The target is a MaoC-like domain-containing protein.

Target sequence: MTLDEFFCIGTTVKLGSHKFEADAIKAFARKYDPQIFHLDEEAARNSVLGGLCASGWHTAATWMKLNLETLMVTEGDWTGPGPLPEFGPSPGFKNLKWLKPVHAGETVTFTRTALGHRPMVSRPGWRLLSLRSEAFDSTGDKVLEFDSAVLVKVG

Starting minibinder sequence: GKIIYYRKFAGYEIEIIREDGEPRANAENVKKVYKKLSKEDKAMLMMMMEILLSEEAFKKIFGQ

Backbone model:
Amino acid sequence: MTLDEFFCIGTTVKLGSHKFEADAIKAFARKYDPQIFHLDEEAARNSVLGGLCASGWHTAATWMKLNLETLMVTEGDWTGPGPLPEFGPSPGFKNLKWLKPVHAGETVTFTRTALGHRPMVSRPGWRLLSLRSEAFDSTGDKVLEFDSAVLVKVG
Amino acid sequence: GKIIYYRKFAGYEIEIIREDGEPRANAENVKKVYKKLSKEDKAMLMMMMEILLSEEAFKKIFGQ
Repeated sequence: MTLDEFFCIGTTVKLGSHKFEADAIKAFARKYDPQIFHLDEEAARNSVLGGLCASGWHTAATWMKLNLETLMVTEGDWTGPGPLPEFGPSPGFKNLKWLKPVHAGETVTFTRTALGHRPMVSRPGWRLLSLRSEAFDSTGDKVLEFDSAVLVKVG
Repeated sequence: GKIIYYRKFAGYEIEIIREDGEPRANAENVKKVYKKLSKEDKAMLMMMMEILLSEEAFKKIFGQ
């Protein structure tokens, strides 16, 4: 078994779906992103957004939660050389885009795609696994995308 | 000019500075707030600061 096979390079994993309820949208926004169109249904309806919607940060945080609740890449045993690869922390993300509002009551499906991996020059025995993070509404439209990564100790 | 304003975050305020370009968070203020946060709120602040801090400031606060 190669590392490419173990990490399922080129494979998209469904992390789960989440319904964004109005009360939860407001609770998140009060704490982290208190803008009127995330807090007040009437004001949001009269805005360019057309109705109460989740903070973009709420959708990104939901991706992260579902990703942590999901096994990295595949379950199953490592049959390659050396010890079982160990998944470490995420060193961050980039290219974050919110492409479409998520209105109260909408269900969003979140995905992760393993893109590739490379050695970490500064950390021998570690590799950076690159991921594409995405989310889609019930019509199939993309609402969220970003590039993420995870450090993996190999060998 | 320099414009300074504040965003609410988890019961604290994050100082935002806009001078000539995109708004940036005050790195010293972010560091002080970060130390006081719960684990969940720390993770959320770190995510938001990927956009609002320079790469250097972000690594200095979060990337060790």

All structures and outcomes described here are computed, so every statement about binding reflects a prediction and not a measurement.

The first mutant carries M44G. In the starting design, which serves as the parent, M44 extends from the binder's second helix to rest against the target's F28, Y32 and W57. Predicted affinity is far lower, and the mutant cannot be placed reliably on the target. Glycine probably leaves a gap among these aromatic rings, and it also tends to destabilize a helix. The parent is kept.

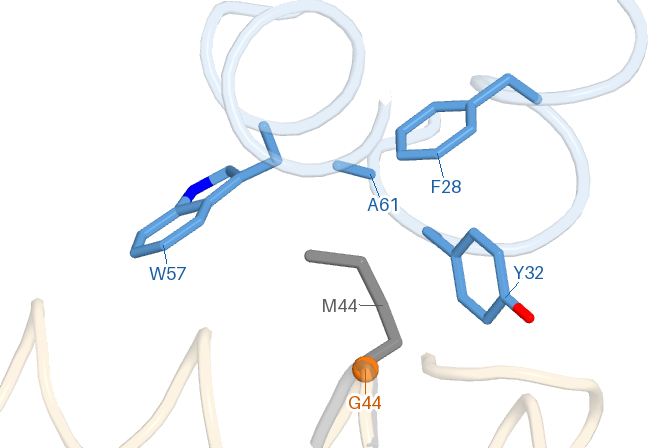
M44G laid onto the parent's pose near target F28, Y32 and W57, with the old side chain in gray, the new one in orange and target residues in blue. Each close-up shows one of several predicted models, with close polar atoms joined by dashes; some don't hold up in repeat predictions, and the text doesn't count them.

R7A alters the binder's first strand, where the arginine forms a salt bridge with the target's D33. The modelled interaction gets much weaker. A7 makes no lasting contact with the target, presumably because a methyl group is too short to reach the aspartate and offers it no polar partner. The substitution is discarded.

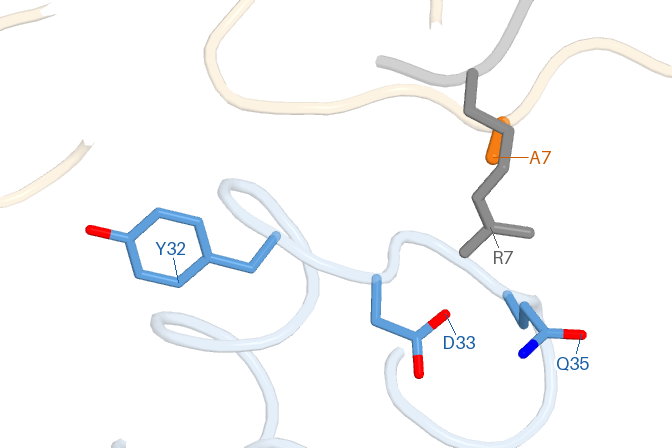
R7A beside target Y32, D33 and Q35.

The next mutant combines K8N and A10G. The binder's K8 lies against target P34, while A10, in the loop after the strand, touches target K31 and forms a main-chain hydrogen bond with it. Predicted affinity decreases sharply, with no dependable binding arrangement. Asparagine may cover the proline less well than the long stem of lysine, and glycine may loosen the loop, but their effects cannot be separated. Neither is retained.

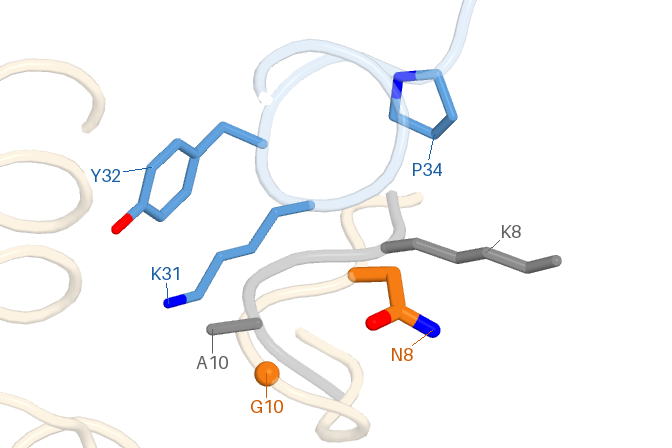
K8N and A10G superimposed on the parent's pose, with target K31, Y32 and P34.

In the second helix, M47T replaces a methionine that reaches across the target's W57, A60, A61, M64 and F93. The result is a much lower predicted affinity and an uncertain placement. Threonine is short, polar and branched close to the backbone, so it is unlikely to fill this broad nonpolar patch. M47 stays.

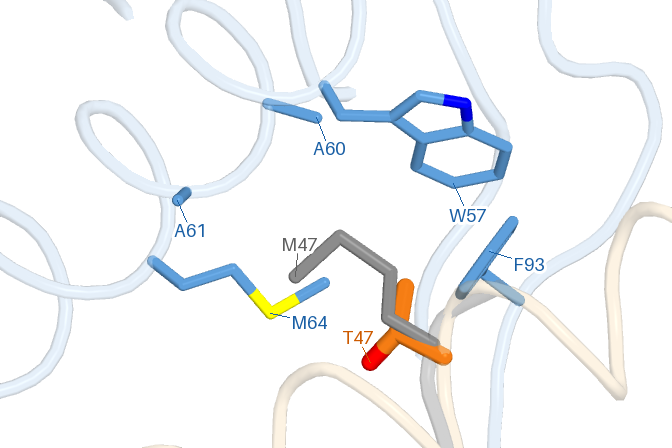
M47T on the parent's pose, facing target W57, A60, A61, M64 and F93.

R7K is paired with A10G, changing both the salt-bridge partner of target D33 and the loop residue bonded to target K31. The modelled interaction weakens greatly, and no clear pose emerges. Lysine keeps the positive charge but lacks arginine's flat hydrogen-bonding group. The glycine could equally be responsible, and the parent remains unchanged.

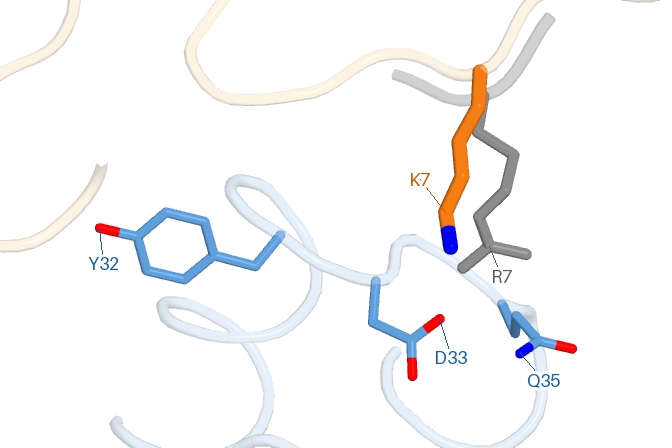
R7K overlaid on the parent's pose near target Y32, D33 and Q35.

R7Q puts a neutral amide in place of the arginine that pairs with target D33. Predicted affinity is lower, though the drop is smaller than with alanine. Q7 only grazes the target's Y32, D33 and P34, which suggests that being polar is not enough without a firm contact in this stretch. The arginine is kept.

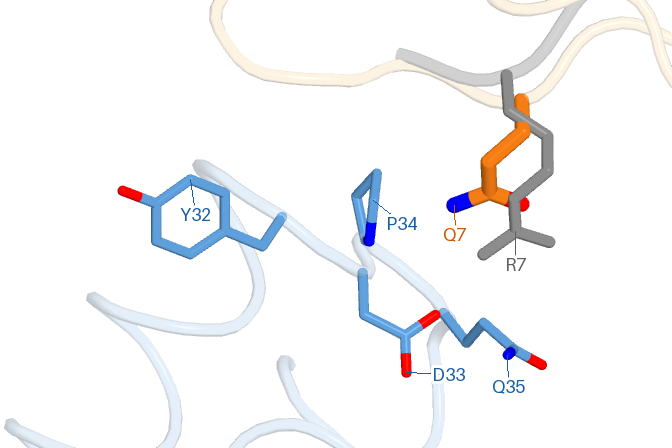
R7Q with target Y32, D33, P34 and Q35.

Another mutant joins R7M to E40S. Binder R7 supplies the salt bridge to target D33, whereas E40, in the second helix, merely brushes target Y32. Predicted affinity falls a long way, and the binder's position is unresolved. Methionine is a poor partner for an aspartate, but serine may also cost something by making the helix less stable. Both substitutions are dropped.

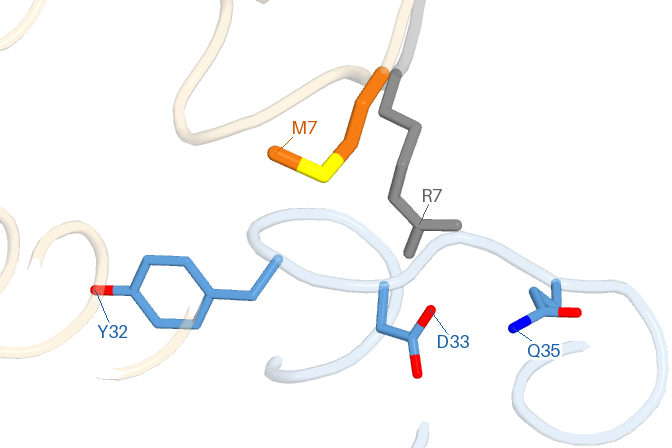
R7M placed on the parent's pose, alongside target Y32, D33 and Q35.

F9N exchanges a ring on the first strand, which leans on target Y32, for a small polar side chain. The modelled interaction becomes far weaker, without a trustworthy pose. The likely cause is the loss of aromatic contact with the tyrosine, which asparagine cannot reproduce. F9 is retained.

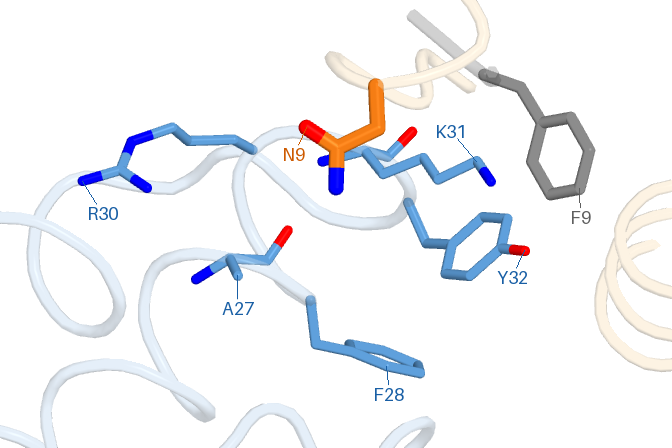
F9N on the parent's pose, with target F28, K31 and Y32 among the residues drawn.

M44D and M47Y together change the methionines that flank target W57, with M44 also touching target F28 and Y32, and M47 the patch around target M64. Predicted affinity is much lower, and no arrangement is well supported. Burying an aspartate among aromatic rings should be costly, and a rigid tyrosine may not fit where methionine bends. Either could explain the result, and neither is adopted.

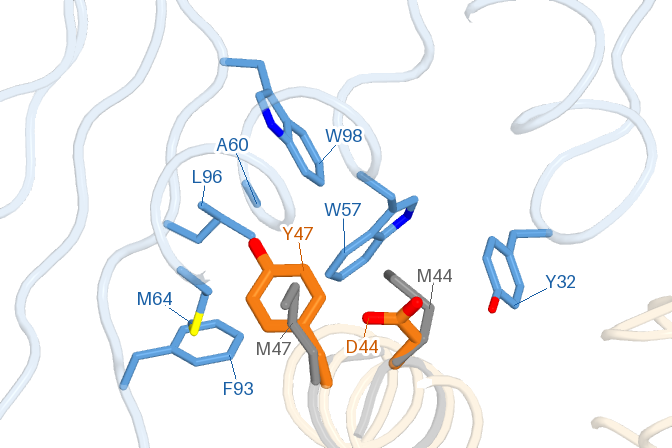
M44D and M47Y laid onto the parent's pose near target Y32, W57, M64 and F93.

The following mutant carries D41T and M47E. Binder D41 forms a salt bridge with target K31 and both touches and hydrogen-bonds to target Y32, while M47 covers the nonpolar patch beside target W57. There is a large decrease in predicted affinity, and the complex is poorly defined. The pair removes a charge from a site that complements it and adds one to a greasy surface, so both substitutions are plausible causes. The parent stands.

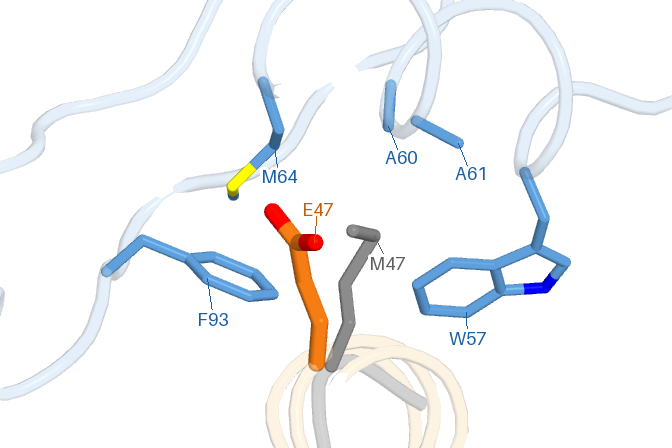
M47E superimposed on the parent's pose, with target W57, A60, A61, M64 and F93.

A10G is next combined with M48I. The alanine meets target K31, and the methionine, in the second helix, rests on target W57. The modelled interaction gets much weaker, leaving the pose in doubt. Isoleucine is hydrophobic too, but its branched shape may suit the helix or the tryptophan less well. Since A10G has appeared only alongside other substitutions, its share is unknown. This pair is also set aside.

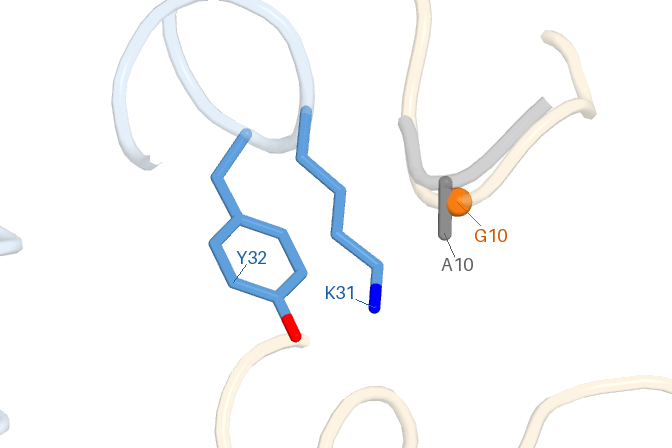
A10G on the parent's pose beside target K31 and Y32.

F9V and M47W shrink the side chain against target Y32 and enlarge the one against target W57, A61 and M64. Predicted affinity decreases steeply, and the binder finds no convincing position. Valine may fall short of the tyrosine, while tryptophan may crowd the space that methionine fills. The parent keeps both original residues.

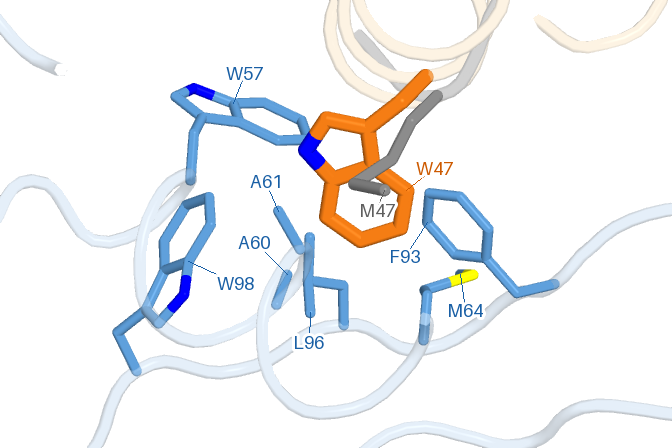
M47W overlaid on the parent's pose, facing target W57, A61, M64 and F93.

K8L with M44I changes the lysine lying on target P34 and the methionine among target F28, Y32 and W57. Predicted affinity is far lower, again with no reliable pose. Both new side chains are nonpolar, so hydrophobicity alone does not seem sufficient. Methionine's unbranched reach may matter, although this mutant does not isolate it. Neither substitution goes forward.

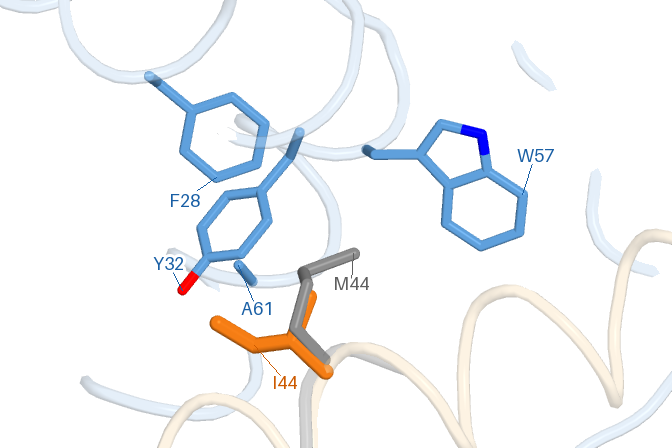
M44I placed on the parent's pose among target F28, Y32, W57 and A61.

I51F introduces a ring into the second helix, where the isoleucine contacts target W57 and L96. Predicted affinity increases. F51 keeps those partners and also reaches the target's M64, F93, K94 and F146. Elsewhere on the binder, M44 gains contact with target A61 and L52 with target W57, while M47 loses target F93. The larger side chain appears to occupy a hydrophobic pocket that isoleucine only partly fills. This mutant becomes the parent.

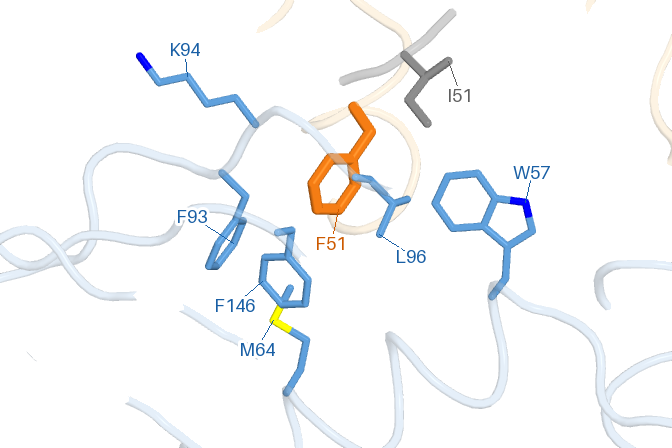
I51F with target W57, M64, F93, K94, L96 and F146.

On this background, E40T replaces a glutamate that only skims the target's K31 and Y32. The modelled interaction is much weaker, and the placement becomes uncertain. Such light contacts do not explain so large a loss. Glutamate may help through longer-range attraction to the lysine, or by favoring a helix more than threonine does. E40 is kept.

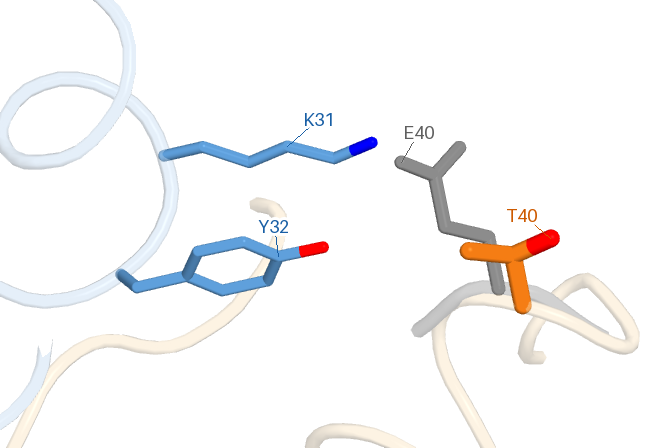
E40T laid onto the parent's pose near target K31 and Y32.

R7K is now combined with M48V. In the current parent, R7 hydrogen-bonds to the backbone of target Y32 as well as pairing with target D33, and M48 lies on target W57. Predicted affinity drops heavily, and no pose is well determined. Lysine may not reproduce the arginine's hydrogen bonding, and valine may be too short for the tryptophan, but the cause cannot be assigned to either. The parent is unchanged.

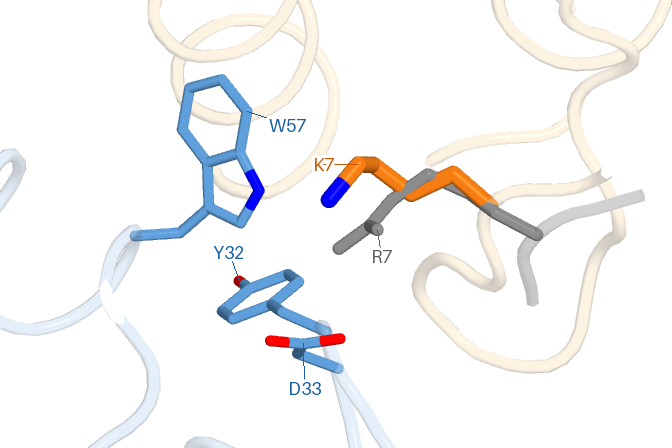
R7K on the parent's pose, with target Y32, D33 and W57.

L52I swaps a leucine that touches target W57 for its isomer. Predicted affinity is lower. I52 still touches the tryptophan, so the contacts offer no explanation. Branching nearer the backbone may fit the helix or the ring less comfortably. The leucine stays.

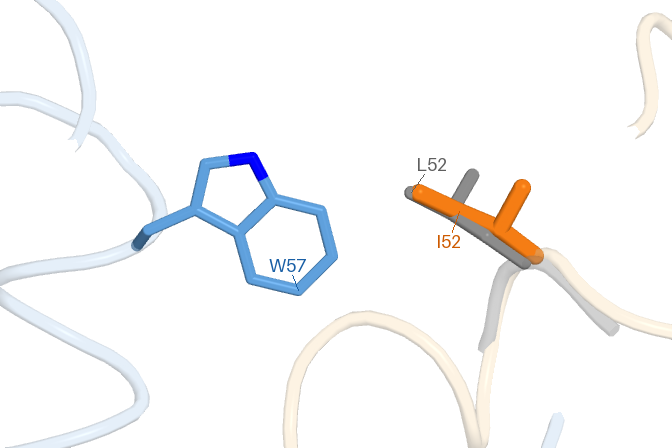
L52I next to target W57.

R7H is paired with E50Q. The binder's R7 engages target D33 and the backbone of target Y32, while E50 lies against target G92 and F93 and hydrogen-bonds to the backbone of the latter. The modelled interaction gets stronger. H7 preserves the hydrogen bond to Y32 and rests against D33 without a salt bridge, while Q50 stays against F93 and bonds to it backbone to backbone.

Other contacts shift as well. Binder E22 gains a hydrogen bond to the backbone of target N95, E40 a salt bridge with target K31, and E55 a contact with target P91. Binder M47 loses target W57, and F51 loses target K94. A small repositioning of the binder may account for the gain, but neither substitution can be credited alone. The salt bridge at position 7 is evidently dispensable in this combination, and both substitutions are carried forward.

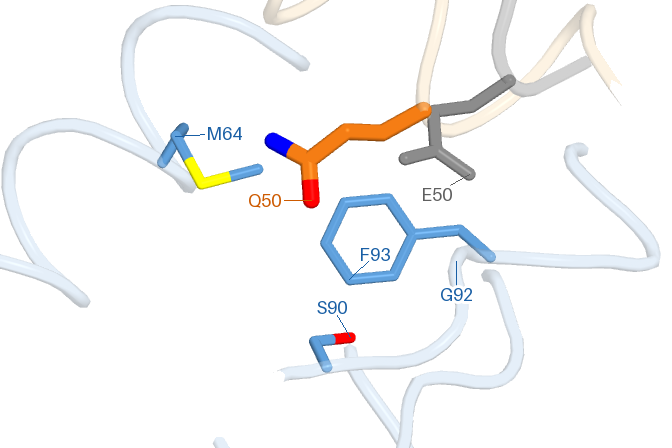
E50Q with target M64, S90, G92 and F93.

This mutant, containing R7H, E50Q and I51F, is the best design overall. Its predicted affinity is far higher than that of the starting design, and its interface is modelled with confidence.

Final sequence: GKIIYYHKFAGYEIEIIREDGEPRANAENVKKVYKKLSKEDKAMLMMMMQFLLSEEAFKKIFGQ

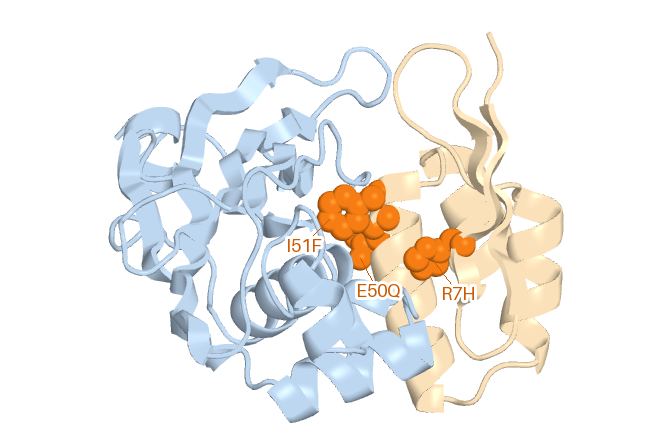
The whole final complex, with the target in pale blue, the binder in pale orange and side chains that differ from the start as orange spheres.

The predictions favor a binder that covers the target's hydrophobic surface around W57 with closely fitting side chains from one helix. Phenylalanine at binder position 51, reaching target W57, F93, L96 and F146, is the only substitution shown to raise predicted affinity by itself. Long, flexible methionines suit position 44, against target F28, Y32 and A61, and position 47, against target A61 and M64. Binder M48 and L52 add cover for the tryptophan, and on the strand, an aromatic residue at position 9 is favored against target Y32.

Around this core, the predictions favor acidic residues at binder positions 40 and 41, facing target K31, and a side chain at position 7 that holds a polar contact with the target's Y32 and D33 stretch, as arginine or histidine does. Binder K8 rests on target P34, while A10 and Q50 form main-chain hydrogen bonds with target K31 and F93. At the edges, binder E22 bonds to target N95 and E55 pairs with target R123. Binder K59 brings a like charge close to that arginine, a possible repulsion that remains untested.

The predictions argue against small or polar replacements at positions 9, 44 and 47, alanine or glutamine at 7, threonine at 40 and isoleucine at 52. Glycine at 10, branched residues at 44 and 48, and charges or large rings in place of M44 or M47 also warrant caution, although these lower predicted affinity only in tests that include a second substitution.